Q: The target is an archaeal ParB/Sulfiredoxin domain-containing protein: MWGDESVSLVPVEWLKAHEEVRVRGRDKLLEMTKKWGGFTKPLIVDKKTGSLLDGHHRHSVACLLNLNSVPAICVDYFSDESIIVETWPNSELEEISKKDVVDMSMSGELYPPKTSRHIFSYDIPPIFISLDALR

The starting nanobody is: QVQLVESGGGLVQAGGSLRLSCAASGRTGSISLMGWFRQAPGKEREFVAVVPVIINRTDYAHSVKGRFTISRDNAKNTVYLQMNSLKPEDTAVYYCAVDLLIGRDEYKDYWGQGTQVTVSS

Here is the predicted structure of the unmutated complex.
Amino acid sequence: MWGDESVSLVPVEWLKAHEEVRVRGRDKLLEMTKKWGGFTKPLIVDKKTGSLLDGHHRHSVACLLNLNSVPAICVDYFSDESIIVETWPNSELEEISKKDVVDMSMSGELYPPKTSRHIFSYDIPPIFISLDALR
Amino acid sequence: QVQLVESGGGLVQAGGSLRLSCAASGRTGSISLMGWFRQAPGKEREFVAVVPVIINRTDYAHSVKGRFTISRDNAKNTVYLQMNSLKPEDTAVYYCAVDLLIGRDEYKDYWGQGTQVTVSS
């Protein structure tokens, strides 16, 4: 079970996105993040590569705010068989593998929004990490 | 939708204590985080204290650590802020807020109307 002890601060510069964000959704999240003055959910990232598995909008908000770090759960993506990646319904891709996700994250290119979705065996814990702690 | 009602504010002398309450009602089953924020006249709203509903870890602004205590009653969907050793700089409108767990990239928050706390010297 993931708890707050599973969360660490990682450098924003280390993170590698594989999917575009939706601007309207990102802007709404930016507004909420400023209102709370912090992040209320951790990102999920592959510990070996920095590839984002969950939290592309939170990552984009961190970039817009020029933060140095974000709260993240770092997983061993390829070794953890309980982590499943699949395509969203109506995605242009028929199938997607963990290798495809990491390759895209390293390529400098991005999938369209809502291409991949990850299924984790544990719920993402609610947290609060202030923006001051992330600067 | 969720409604939040704060109570317990008022006028108190420096060094005194107040206890704020915030009751959540409506569709409360998805609340994942509850917190207190404050806004003094002419200042931006600032974080005071938060408590996750599922995880027993609280967090506080540096300015209130050791003086304020947040607690919750999950059965009543109520969060409390015990404020001790109050200082004039604690004077503000105190807001209760909740965050809902509705999806990993979906966020919905609700805010109360606020309760005034005035600390006289």
């Amino acid at each position: 079970m993931w708890g707050d002890e599973s969360v660490s601060l990682v450098p924003v510069e280390w993170l590698k996105a594989h999917e575009e964000v939706r601007v309207r959704g990102r802007d709404k999240l930016l507004e909420m993040t400023k209102k709370w003055g912090g992040f209320t959910k951790p990102l999920i990232v592959d510990k070996k590569t920095g590839s984002l598995l969950d939290g592309h909008h939170r990552h984009s908000v961190a970039c817009l705010l020029n933060l140095n770090s974000v709260p993240a759960i770092c997983v061993d993506y390829f070794s953890d068989e309980s982590i499943i990646v699949e395509t969203w319904p109506n995605s242009e891709l028929e199938e997607i593998s963990k290798k495809d996700v990491v390759d895209m994250s390293m390529s400098g290119e991005l999938y369209p929004p809502k291409t991949s979705r990850h299924i984790f065996s544990y719920d993402i814990p609610p947290i609060f990490i202030s923006l001051d702690a992330l600067r | 939708q969720v409604q939040l009602v704060e109570s317990g504010g008022g006028l108190v002398q420096a060094g005194g204590s107040l206890r704020l309450s915030c009751a959540a009602s409506g569709r409360t089953g998805s609340i994942s985080l509850m917190g207190w924020f404050r806004q003094a006249p002419g200042k931006e709203r600032e974080f005071v204290a938060v408590v996750p509903v599922i995880i027993n870890r609280t967090d506080y602004a540096h300015s209130v650590k050791g003086r304020f205590t947040i607690s919750r009653d999950n059965a009543k969907n109520t969060v409390y802020l015990q404020m001790n050793s109050l200082k004039p700089e604690d004077t503000a409108v105190y807001y209760c807020a909740v965050d809902l767990l509705i999806g990993r990239d979906e966020y919905k928050d609700y805010w109360g109307q606020g309760t005034q706390v005035t600390v006289s010297s």

A: Every structure and binding outcome here is a prediction, with no measurement behind it.

Q: In the binder, P52 touches target P126, L100 has no steady contact, and Y107 meets target L29, M32 and K41 and hydrogen-bonds to R58. Does the P52V, L100F, Y107F variant outperform the start?

A: Yes, it is predicted to, and becomes the parent sequence. V52 adds target I127, F107 trades K41 and R58 for W36, and F100 stays uninvolved. Extra nonpolar contact may explain the gain.

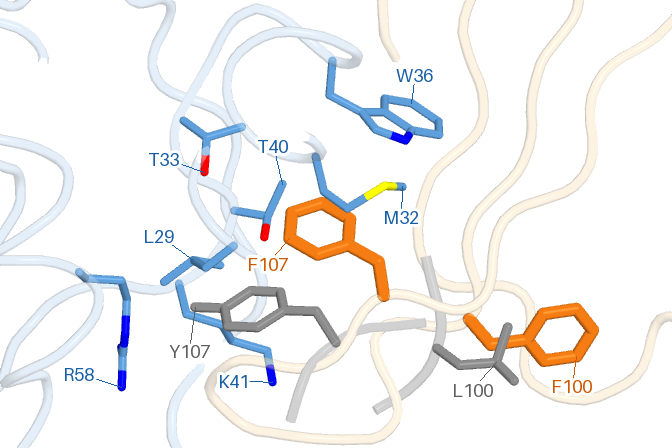
Y107F and L100F with target L29, M32, W36 and R58; old side chains are gray, new ones orange and target residues blue. Here and below, any dashes link polar atoms that lie close in one sampled model; some don't hold up in repeat predictions, and the text doesn't count them.

Q: R57 forms a salt bridge with target D4, A97 touches target W36, and D109 bonds to target K35 and W36. Before I order R57K, A97P and D109G, do they hurt binding?

A: Yes, predicted binding suffers greatly, and no reliable complex emerges. Proline and glycine might disturb the base of CDR3.

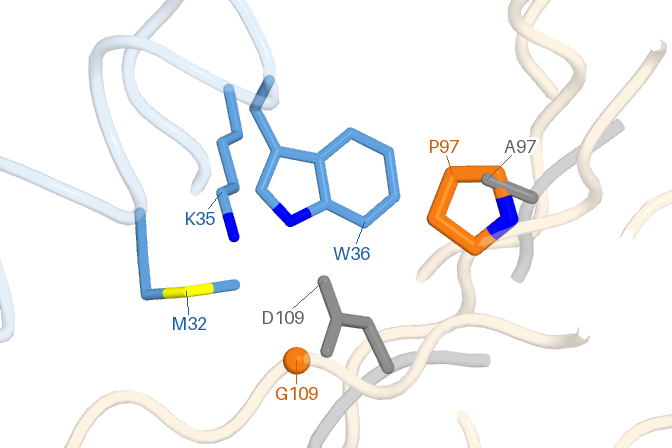
D109G and A97P with target M32, K35 and W36.

Q: Would S32D with R57K give me a better binder? S32 now lacks a steady partner, while R57 pairs with target D4.

A: Yes, a better predicted binder, and both replacements carry forward. D32 grazes target P126, K57 keeps the salt bridge, and binder D105 gains a hydrogen bond to target H57. The benefit may be indirect.

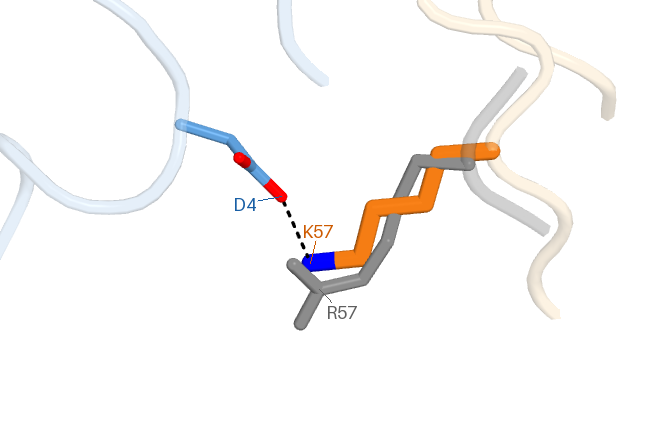
R57K with target D4.

Q: D59 grazes target F128, and A97 rests against target W36. Does D59Y with A97T outperform the parent sequence?

A: No, it is predicted to underperform badly. Y59 meets F128 and T97 retains W36, but binder W111 loses that tryptophan. A branched threonine may crowd it.

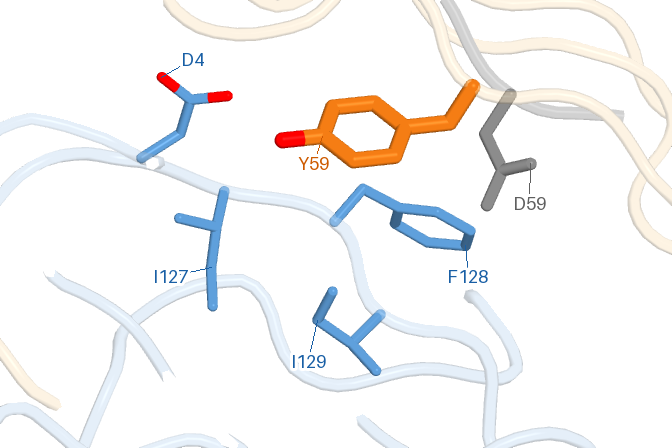
D59Y with target D4, I127, F128 and I129.

Q: Does combining D59M, R104P and D105W hurt binding? D59 grazes target F128, R104 engages target D54, R58, H118, F120 and I124, and D105 bonds to target H57 and R58.

A: Yes, modelled binding suffers severely. M59 meets F128 and W105 reaches target D54 and I124, but P104 holds nothing steadily. Losing two salt bridges probably outweighs the new packing.

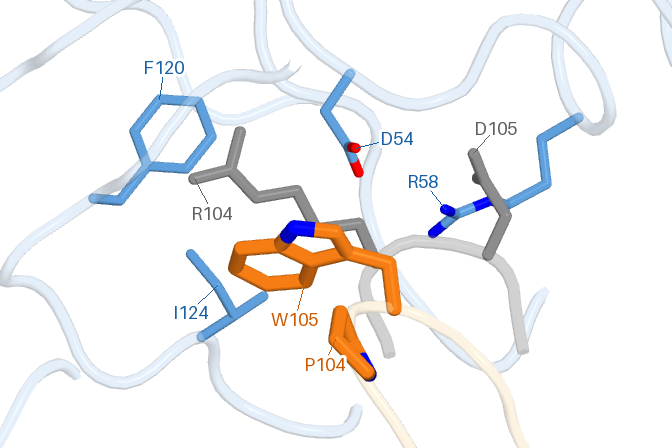
D105W and R104P with target D54, R58, F120 and I124, the old binder overlaid on the new pose.

Q: D99 lies against target W36, and E106 has no lasting contact. Would ordering D99L with E106D improve my binder?

A: Yes, the prediction is far better, making this the parent sequence. L99 contacts target M32, W36 and T40, while D106 forms a salt bridge with target K28. Leucine likely suits this largely nonpolar patch better than a charge does, though either replacement could drive the gain.

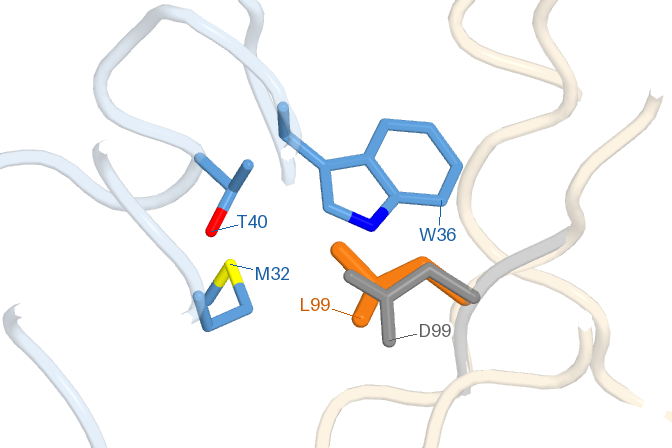
D99L with target M32, W36 and T40.

Q: D59 now touches target F128, and F107 covers target K28, L29 and M32. Does the D59L, F107V variant bind better?

A: No, it underperforms in the prediction. L59 keeps F128, but V107 reaches only M32, suggesting valine is too small to cover this helix.

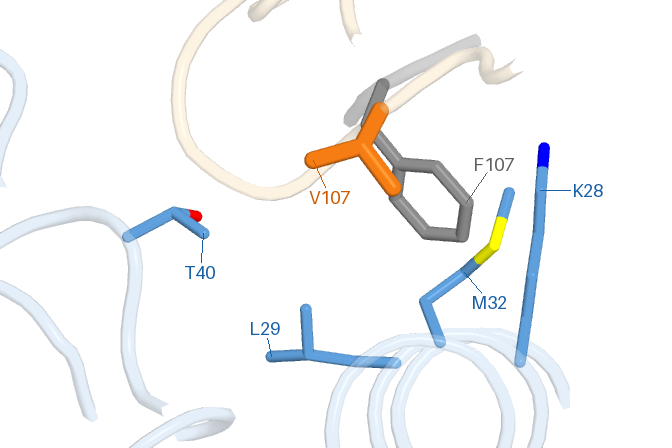
F107V with target K28, L29, M32 and T40.

Q: Before I order L99I, R104P and F107D, do they hurt? L99 and F107 share target M32, and R104 pairs with target D54.

A: Yes, predicted binding falls sharply. I99 loses target T40, and P104 only skims the surface. D107 pairs with target K41 and R58, but binder D105 and D106 lose their salt bridges. Removing both the arginine and the aromatic ring probably unsettles the loop.

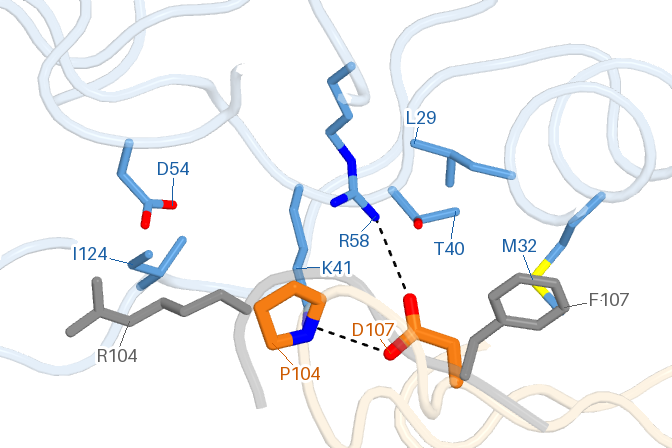
R104P and F107D with target M32, K41, D54 and R58.

Q: I55 touches target D4, and L99 meets target M32, W36 and T40. Would I55L with L99I give me a better binder?

A: No, an equivalent one by prediction, so the parent sequence stays. L55 keeps D4, and I99 keeps M32 and W36 without T40. Similar aliphatic side chains appear tolerated.

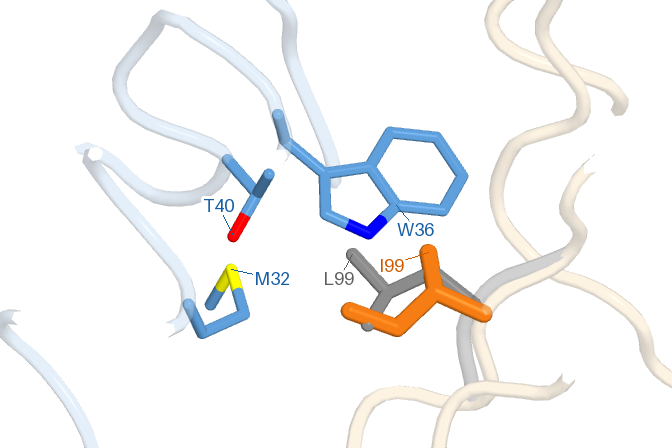
L99I with target M32, W36 and T40.

Q: D32 grazes target P126, and A97 contacts target W36. Does D32K with A97L outperform the parent sequence?

A: No, it is predicted to do far worse. There is no dependable pose to interpret, though leucine may be too bulky beside W36.

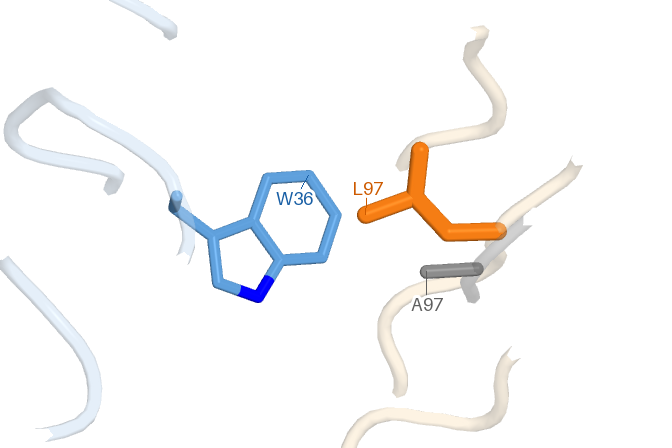
A97L with target W36.

Q: L101 touches target T40, K41 and P126, while R104 reaches target K41, D54, H118, F120 and I124. Do L101R and R104K hurt binding?

A: Yes, computed binding suffers. R101 hydrogen-bonds to the target backbone at I124 and P125 but brings positive charge near K41. K104 keeps only K41 and D54. Repulsion and the loss of arginine's broad, flat tip could both contribute.

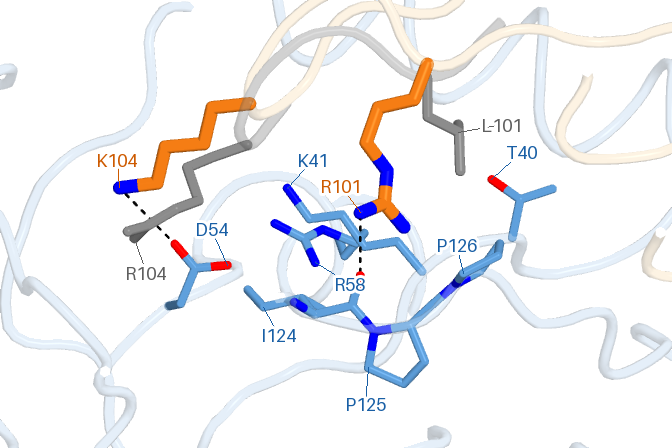
R104K and L101R with target K41, D54, I124 and P125.

Q: Would ordering V50I, L99Y and D109E improve binding? All three positions touch target W36, and D109 also pairs with target K35.

A: No, expect a far worse binder. Most contacts persist and Y99 adds a hydrogen bond to target T40, although E109 loses its packing against W36 and binder L101 loses T40. The contacts hardly explain so large a drop.

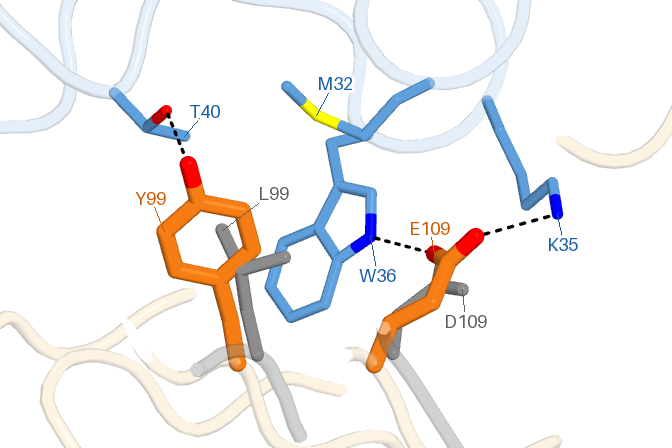
L99Y and D109E with target M32, K35, W36 and T40.

Q: V50 touches target W36 and F128, V52 spans target P126 to F128, and D105 bonds to target H57 and R58. Does V50I, V52A, D105N outperform the parent sequence?

A: No, its predicted binding is weaker. I50 keeps both partners, A52 reaches only I127, and N105 touches H57 with neither bond. Reduced coverage and lost charge are plausible causes.

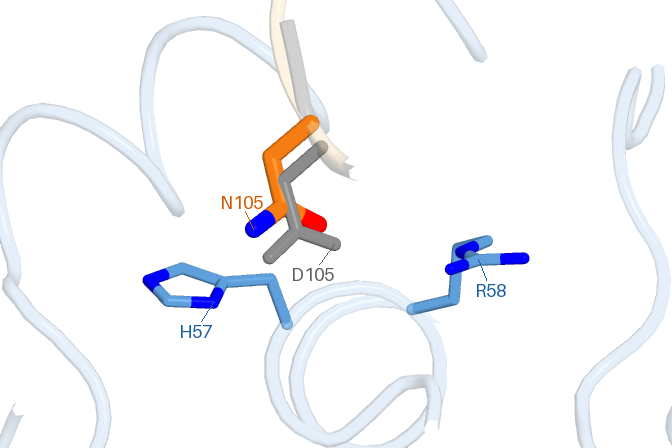
D105N with target H57 and R58.

Q: L33 contacts target W36, T40 and F128, and the G103 backbone bonds to target K41. Before I order L33A with G103R, does it hurt?

A: Yes, modelled binding suffers greatly. A33 only brushes W36, and R103 loses the backbone bond, which shifts to binder I102. Alanine probably leaves a gap, while arginine may reshape the loop.

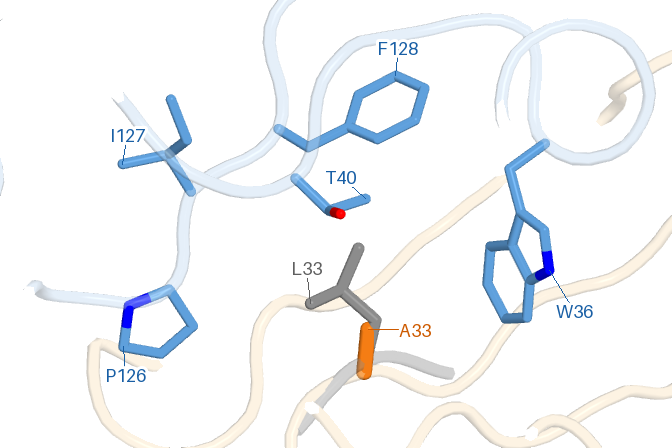
L33A with target W36, T40 and F128.

Q: Would V50I with L101F give me a better binder? V50 meets target W36 and F128, and L101 meets target T40, K41 and P126.

A: No, a worse one by prediction. Both keep their partners, but binder L99 loses T40 and binder D105 loses its hydrogen bond to target H57. Added bulk may displace neighbors.

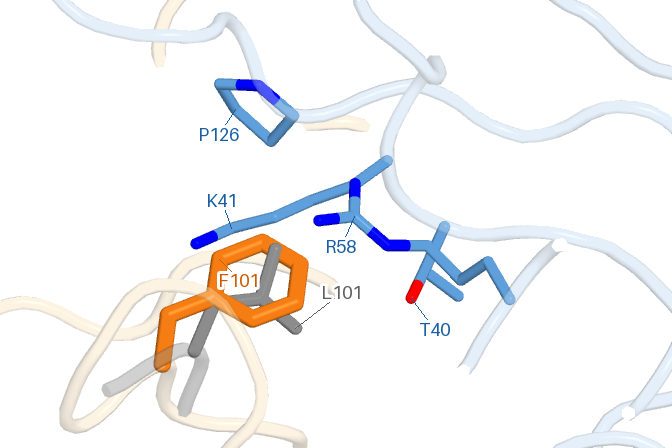
L101F with target T40, K41, R58 and P126.

Q: A97 sits against target W36, and L101 against target T40, K41 and P126. Does A97G with L101D outperform the parent sequence?

A: No, it is computed to underperform. G97 scarcely reaches W36, and D101 gains a salt bridge with K41 but loses T40 and P126. The charge pair apparently cannot repay the lost packing.

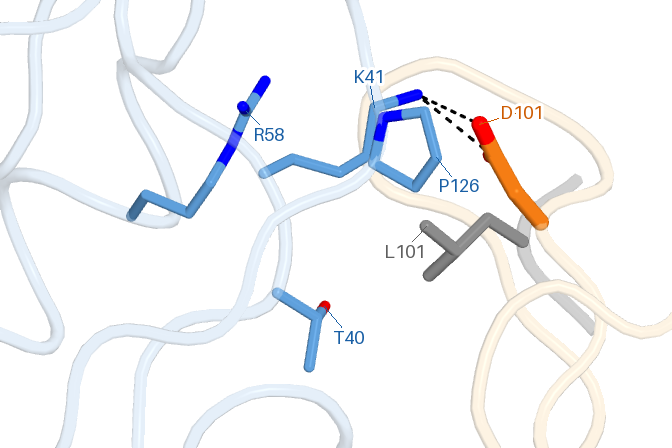
L101D with target T40, K41, R58 and P126.

Q: V52 lies along target P126 to F128, and A97 meets target W36. Do V52L and A97F hurt binding?

A: Yes, the predicted loss is large. L52 keeps only I127, F97 has no steady contact, and binder L33 loses target W36 and T40. Larger side chains may push the surfaces apart.

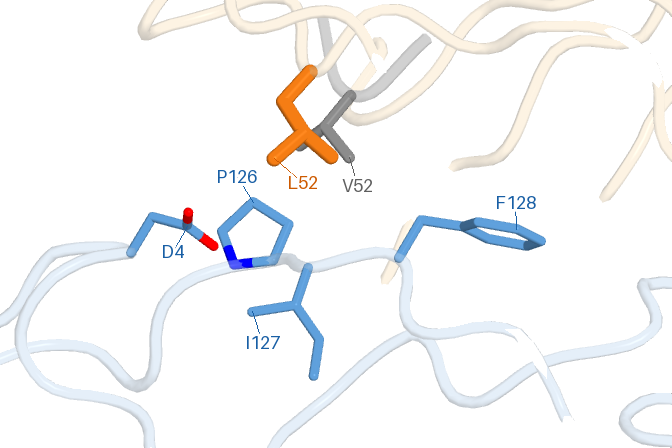
V52L with target D4, P126, I127 and F128.

Q: A97 touches target W36, G103 bonds to target K41, and D109 holds target K35 and W36. Would ordering A97I, G103Q and D109L improve my binder?

A: No, it is predicted to be far worse, with no trustworthy pose. Crowding and lost polar bonds are possible reasons.

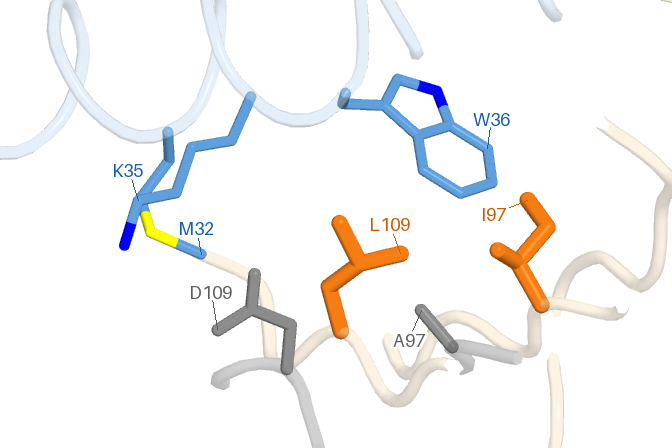
D109L and A97I with target M32, K35 and W36.

Q: Which design comes out best overall?

A: The one carrying S32D, P52V, R57K, D99L, L100F, E106D and Y107F, predicted to bind far better than the start, with a confidently modelled interface: QVQLVESGGGLVQAGGSLRLSCAASGRTGSIDLMGWFRQAPGKEREFVAVVVVIINKTDYAHSVKGRFTISRDNAKNTVYLQMNSLKPEDTAVYYCAVLFLIGRDDFKDYWGQGTQVTVSS

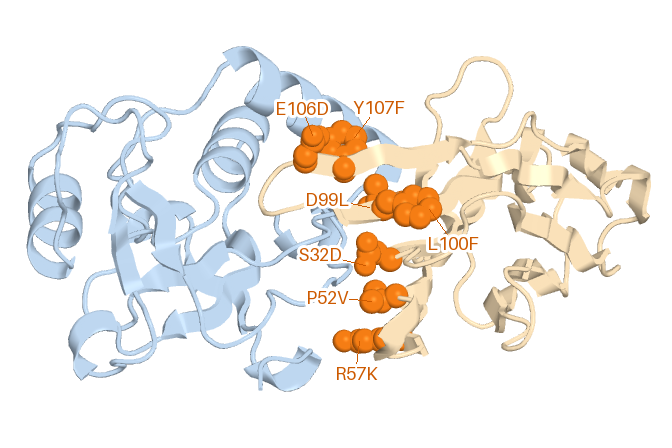
The final complex, with the target pale blue, the binder pale orange and changed side chains as orange spheres.

Q: What does this target want from a binder?

A: The predictions favor closely fitted nonpolar contacts. Binder L33, F37, V50, A97, W111 and leucine or isoleucine at 99 surround target W36, while F107 covers target K28, L29 and M32. Binder L33, F47, V50, V52 and L101 together cover target P126 to F128.

Around these, they favor complementary charges: binder K57 with target D4, R104 with D54, D105 with R58, D106 with K28, and D109 with K35. Binder G103 adds a backbone bond to target K41.

They disfavor variants that replace binder A97, G103, R104, D105 or D109, shrink L33 or F107, or put charge or an aromatic ring at 101. Because replacements always come in combination, each single-position preference remains an inference.